User: Here are the target, the bacterial curli assembly and transport component CsgE, and a 64-residue minibinder.

Target: MLKKLILLVLLFTPVSQADEIELGGMVLDRTISRFGKDFFFYYTSYWRDIPSTNGITVVIHEQVYPQAGTYLWVEMEQTKIFQTYFGRRQNDVKKMAEKAILISINEVARVKADSVFDTPQDNNF

Starting binder: DEADRESRRDAIAFRGGIKMLGGMKKNTAKARRLLSLFEEEMKQFSPEIQKALRKVIEEVRKKL

The two are predicted to dock like this:
């Protein structure tokens, strides 16, 4: 009974302009530090321009170690696909986000190939 | 030999990723930036694979 009410509410959401919202799937910000927030900013600036990411959820996680720095990882569909840490030296957060987005693009391409995307036909597994 | 097989699988993923950048026609500056990053990262592959990936990169660049 409650399930049918939830379905009705979803049908009332007017954000059905999916083509304009095709800027990609959801990117959730679980970062804490300024570097983490900057990483999220740069990552999403690339992610929203990548085609065919609709329906994919990305979560950007951070764990701060007070004396060692920050551990950051990117999770796509519950799989960790990128991880790094920001040491005490000045890291180029933009370049780290660019590396993460590169790996994310490859992972999207890999998933689409497994779902009968145009790939070499010799991949049985 | 096992390392070779893993490298070829990674190269296939790279090729797929590079091809996806051809769809970023709304922001070709970002697409070209990402293409240059792919070009840098592909140096991990053998010269033969790098040559093949470079052809794909150039094809995408022409379409942007």
């Amino acid at each position: 009974m409650l399930k049918k009410l939830i379905l009705l509410v979803l049908l009332f959401t007017p954000v059905s302009q999916a083509d304009e919202i095709e800027l990609g799937g959801m990117v959730l910000d679980r970062t804490i530090s300024r570097f983490g927030k900057d990483f999220f900013f740069y990552y999403t600036s690339y992610w929203r321009d990548i085609p065919s990411t609709n329906g994919i959820t990305v979560v950007i996680h951070e764990q701060v170690y007070p004396q060692a720095g920050t551990y950051l990882w990117v999770e796509m569909e519950q799989t960790k696909i990128f991880q790094t840490y920001f040491g005490r030296r000045q890291n180029d957060v933009k370049k780290m986000a660019e590396k993460a987005i590169l790996i994310s693009i490859n992972e999207v391409a890999r998933v689409k190939a497994d779902s009968v995307f145009d790939t070499p036909q010799d991949n049985n597994f | 030999d096992e390392a070779d097989r893993e490298s070829r699988r990674d190269a296939i993923a790279f090729r797929g990723g590079i091809k996806m950048l051809g769809g970023m026609k709304k922001n070709t500056a970002k697409a070209r930036r990402l293409l240059s990053l792919f070009e840098e990262e592909m140096k991990q592959f053998s010269p033969e694979i790098q040559k093949a990936l470079r052809k794909v990169i150039e094809e995408v660049r022409k379409k942007l």

Where do they meet?

Reply: On a mostly helical face of the target. The binder's first helix touches target N106, V108 and A109, the following loop meets target D49, and the second helix lies against target S45, Y46, E98, L102 and N106. All structures and outcomes here are computed, with no experimental confirmation.

User: How do the binder edits R to L at position 15 and K to E at position 30 affect recognition?

Reply: Predicted recognition suffers greatly, and no reliable pose emerges. Binder R15 has no steady contact, but K30, in the second helix, touches target Y46, hydrogen-bonds to the S45 backbone and pairs with D49. Glutamate would plausibly repel D49, though this trial cannot separate the edits.

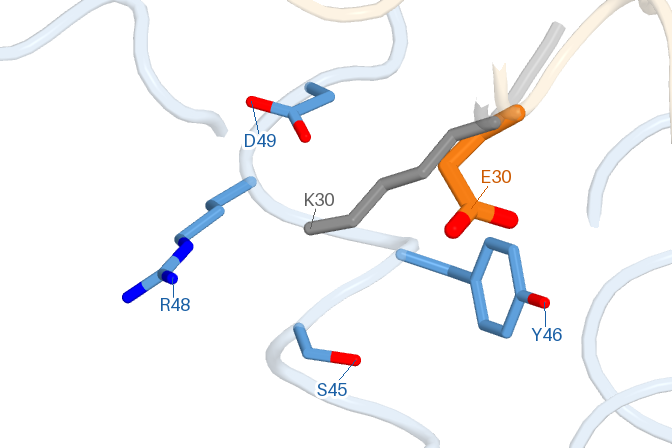
K to E at position 30, overlaid on the earlier pose near target S45, Y46, R48 and D49, with the old side chain gray, the new orange and the target blue. Here and below, any dashes link polar atoms that lie close in one sampled model; a bond that most other predictions lack is treated as absent in the text.

User: Were the binder to carry F to W at position 38, how would it fare?

Reply: Likely far worse than the starting design. This second-helix ring keeps target L102 and N106 and adds I105, while contacts with target F125 appear elsewhere. Those gains don't explain the drop; perhaps the larger indole fits awkwardly.

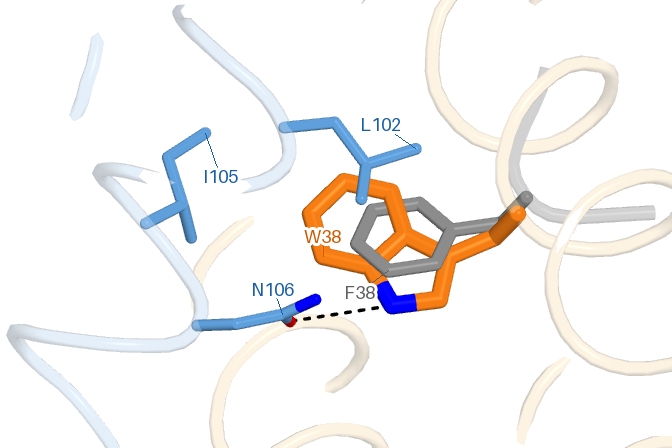
F to W at position 38, beside target L102, I105 and N106.

User: Tell me if G to S at position 17 compromises binding.

Reply: It doesn't; it strengthens predicted binding, and this becomes the current lead. The first-helix glycine only grazes target I105, N106 and A109, whereas serine hydrogen-bonds to N106's backbone and side chain. A small hydroxyl seems to suit this close approach. Binder F14 also gains a backbone hydrogen bond to target N106, and binder I12 and R15 meet target F125.

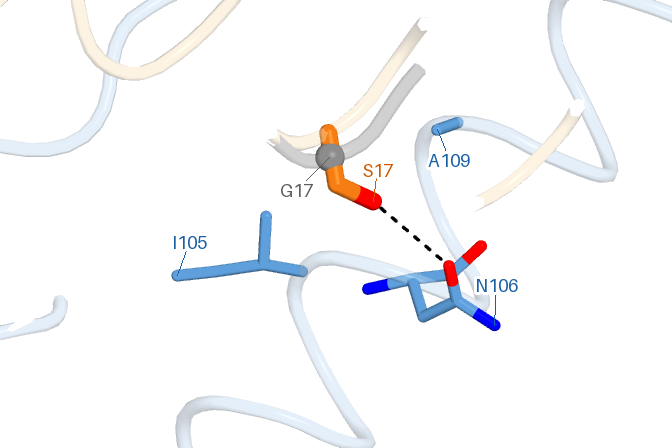
G to S at position 17, beside target I105, N106 and A109.

User: Help me understand the effect of I to T at position 12 with R to M at position 15.

Reply: Recognition is predicted to suffer. In the current lead, both first-helix residues rest on target F125, and R15 forms a salt bridge with target D122. Neither replacement holds a steady contact. Threonine offers less hydrophobic surface and methionine has no charge, so either could contribute.

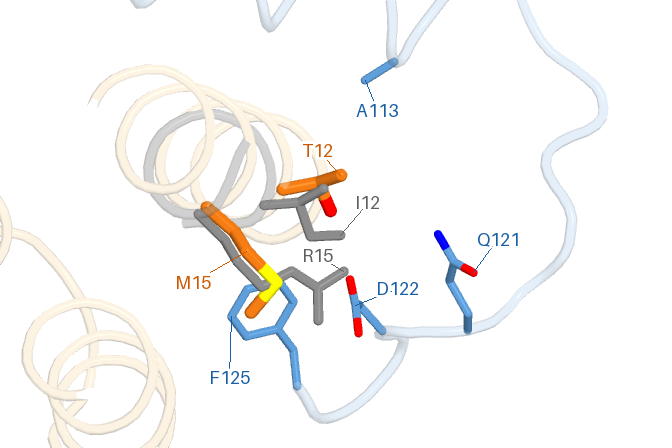
I to T at position 12 and R to M at position 15, near target D122 and F125.

User: How would R to H at position 33 fare?

Reply: Likely on par with the current lead, which stays. In the second helix, arginine's salt bridge to target E98 gives way to a hydrogen bond, and the histidine ring lies against target E98 and Y46. The exchange appears roughly even.

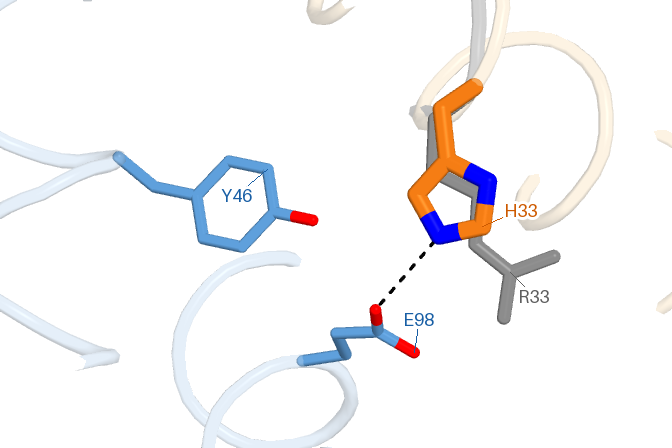
R to H at position 33, beside target Y46 and E98.

User: Do G to E at position 23 and F to Y at position 38 compromise binding?

Reply: Yes, predicted binding is compromised. Glutamate, in the first helix, presses on target P51, which glycine only brushes. Tyrosine hydrogen-bonds to target N106 and the L102 backbone but loses I105, and binder F14 loses its hydrogen bond to target N106. The new bonds may not repay those losses, though neither edit is isolated.

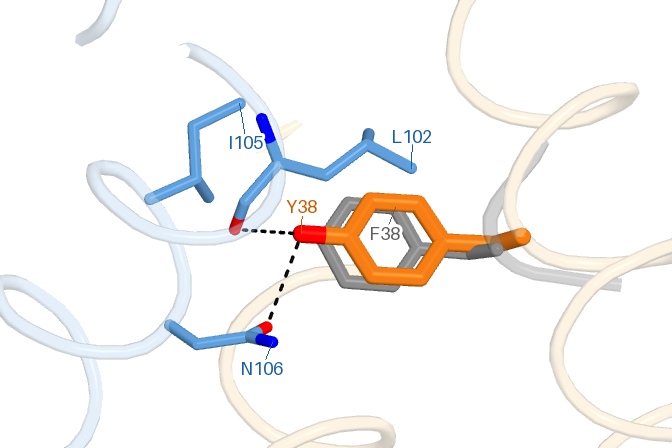
F to Y at position 38, beside target L102, I105 and N106.

User: What does E to Q at position 48 do to recognition?

Reply: It looks essentially the same in the prediction, so the edit is not kept. Neither side chain at this third-helix position steadily touches the target, which may be why the charge matters little.

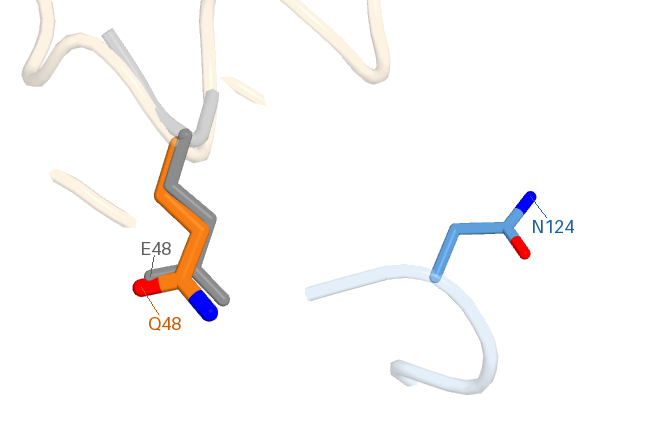
E to Q at position 48, near target N124.

User: Suppose the binder carried A to P at position 13 and R to V at position 15?

Reply: It would likely do worse than the current lead. Proline keeps alanine's contact with target R110 and adds N106, but may strain the first helix. Valine gives up target D122 and F125, and binder I12 also loses F125. Either edit could be responsible.

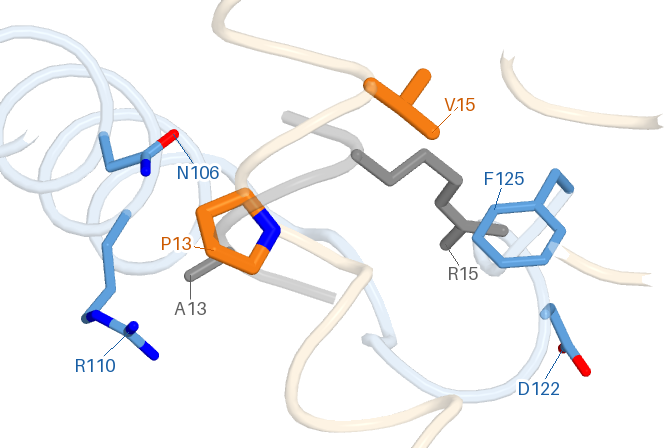
A to P at position 13 and R to V at position 15, near target N106, R110, D122 and F125.

User: Tell me if R to Y at position 15 with L to Y at position 37 compromises binding.

Reply: Yes, severely, by prediction. Binder Y15 holds neither of arginine's partners, target D122 and F125. In the second helix, Y37 keeps target L102 but loses E98. Binder I12 and F38 also slip off target F125 and I105, respectively, suggesting a wider disturbance.

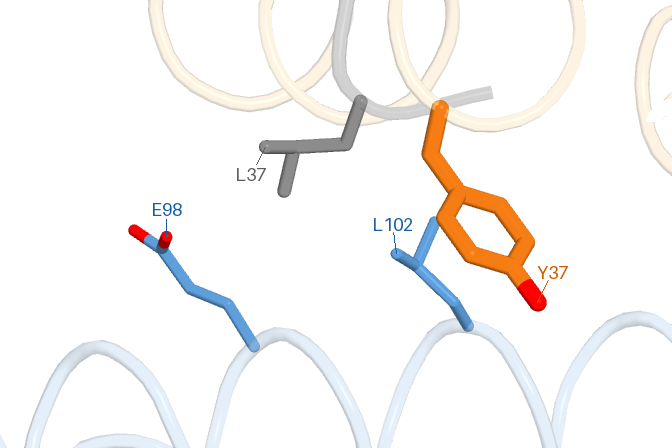
L to Y at position 37, beside target E98 and L102.

User: How is recognition affected by A to F at position 13 with R to Y at position 15?

Reply: Predicted recognition falls sharply. Phenylalanine still touches target R110, but tyrosine again lacks the D122 salt bridge and F125 contact. Binder L37 loses target L102, and binder L53 loses target F125. Replacing R15 is a recurring suspect, though it is never tested alone.

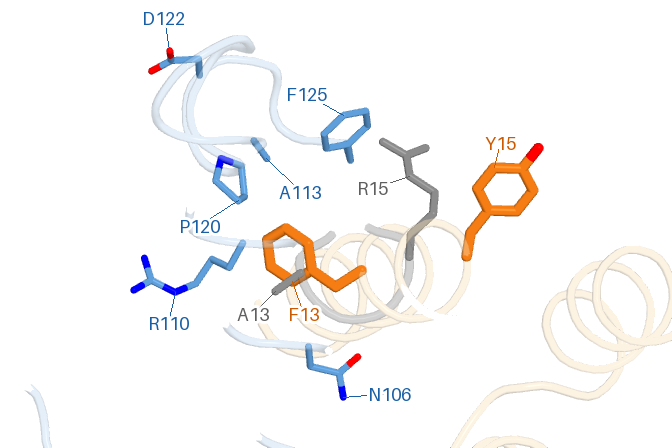
A to F at position 13 and R to Y at position 15, near target R110, D122 and F125.

User: How would the binder fare with G to D at position 23 and L to F at position 34?

Reply: Likely far worse, with no dependable pose. Binder G23 skims target P51, and L34, in the second helix, sits against target Y46. Aspartate could weaken the first helix, or the rigid ring could crowd target Y46.

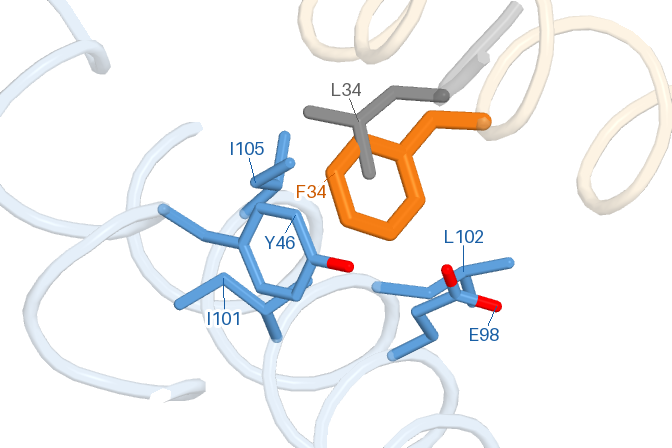
L to F at position 34, near target Y46, I101 and L102.

User: Is binding compromised by K to M at position 26 with R to F at position 33?

Reply: Yes, predicted binding drops steeply and the binder's placement becomes uncertain. Binder K26, in the loop, has no steady partner, while R33 pairs with target E98. Unlike arginine or histidine, phenylalanine cannot hydrogen-bond to that carboxylate, a plausible cause, although the loop edit may contribute.

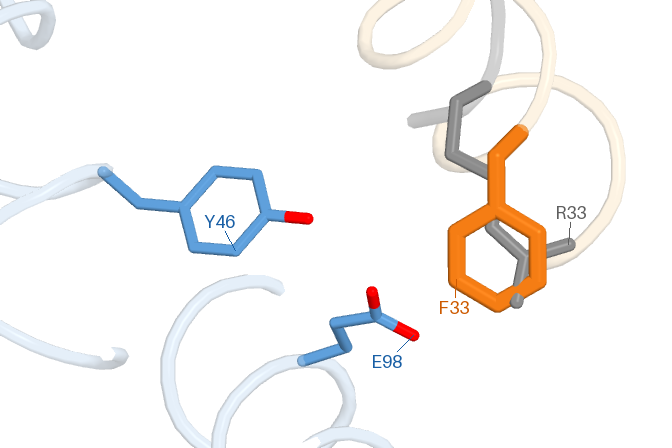
R to F at position 33, near target Y46 and E98.

User: I wonder how I to V at position 12 and L to F at position 37 affect recognition.

Reply: It suffers badly in the prediction, which finds no convincing pose. Valine shortens a side chain resting on target F125, and phenylalanine enlarges one lying against target E98 and L102. Both aromatic substitutions at binder position 37 accompany large drops, hinting at limited room, but each has a companion edit.

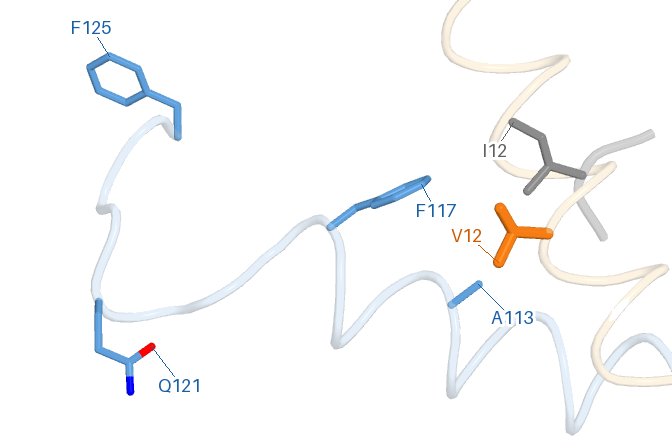
I to V at position 12, near target F117 and F125.

User: Were it to carry M to L at position 20 and L to W at position 21, how would it compare?

Reply: Likely far below the current lead, without a trustworthy pose. In the first helix, M20 spreads over target I105, V108 and A109, while L21 just reaches target I105. Branched leucine may fit less well than flexible methionine, or tryptophan may be too bulky.

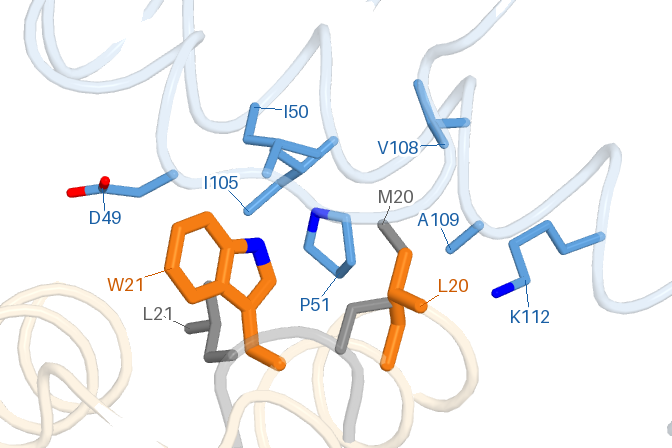
M to L at position 20 and L to W at position 21, near target I105, V108 and A109.

User: Tell me if A to G at position 11 with F to N at position 14 compromises binding.

Reply: Yes, predicted binding is much weaker, and no pose is credible. Binder A11 touches target F125, while F14 lies on target N106 and hydrogen-bonds to it through the backbone. Glycine and asparagine both remove hydrophobic surface and favor helices less, so the first helix may loosen.

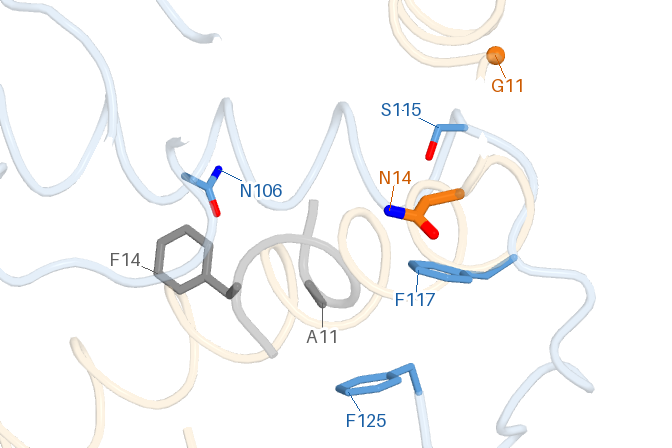
A to G at position 11 and F to N at position 14, overlaid on the earlier pose near target N106 and F125.

User: What is the effect on recognition of F to M at position 14 with N to Q at position 27?

Reply: Predicted recognition improves, and both edits join S17 in the current lead. Methionine only brushes target N106, so phenylalanine's closer contact appears dispensable. In the loop, the longer glutamine settles against target D49, which asparagine had been only skimming. Binder S17 also nestles against target I105 and N106. Neither edit can take the credit alone.

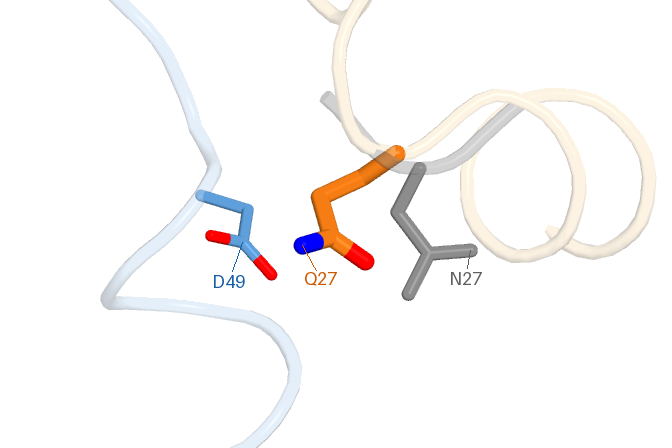
N to Q at position 27, beside target D49.

User: How would E to R at position 6 with R to H at position 33 fare?

Reply: Likely level with the current lead, so neither is kept. Position 6, in the first helix, makes no steady target contact with either charge. Histidine again replaces the salt bridge to target E98 with a hydrogen bond and touches target Y46.

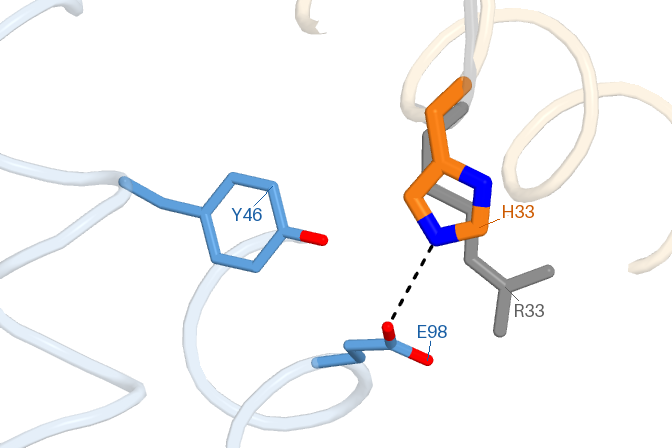
R to H at position 33, beside target Y46 and E98.

User: Does R to L at position 54 compromise binding?

Reply: No, predicted binding is intact, though no better, and the current lead stands. Neither residue at this third-helix position steadily contacts the target. Binder M20 loses target I105, at no evident cost.

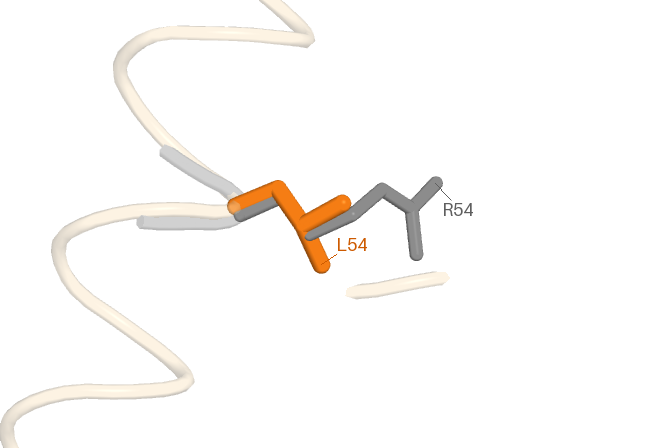
R to L at position 54, with no target residue close enough to draw.

User: Which design is best overall, and what does this target want?

Reply: The best carries G to S at position 17, F to M at position 14 and N to Q at position 27. It is predicted to bind better than the start, with a confidently modelled interface.

Its sequence: DEADRESRRDAIAMRGSIKMLGGMKKQTAKARRLLSLFEEEMKQFSPEIQKALRKVIEEVRKKL

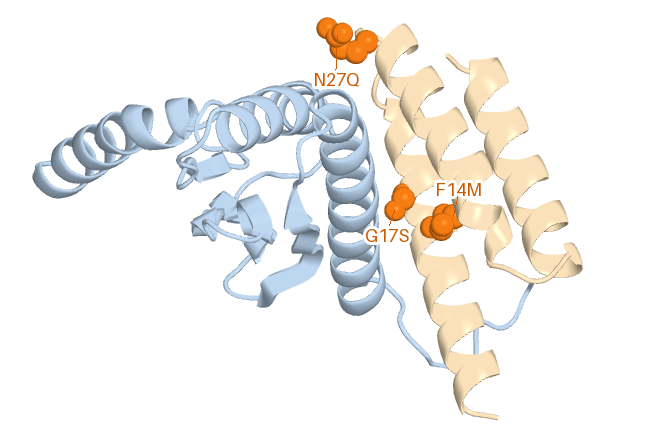
The final complex, target pale blue and binder pale orange, with side chains that differ from the start as orange spheres.

The predictions most clearly favor a small hydrogen-bonding residue at binder position 17, where serine engages the target's I105 backbone and N106. Around it, they favor aliphatic side chains: binder M20 on target I105, V108 and A109, L34 on target Y46, and L37 on target L102. Binder F38 covers target L102 and I105, while binder A11, I12, I49, A52 and L53 gather around target F125. Binder M14 and Q27 are favored as a pair.

The target's acids appear to want complementary partners: binder K30 for D49, R15 for D122, and arginine or histidine at position 33 for E98. Binder positions 6, 48 and 54 tolerate the edits tried.

The predictions argue against tryptophan at position 38. More tentatively, since the evidence comes from paired edits, they disfavor tyrosine there, aromatic rings at 34 or 37, acids at 23, smaller residues at 12, and removing the partners of the target's acids.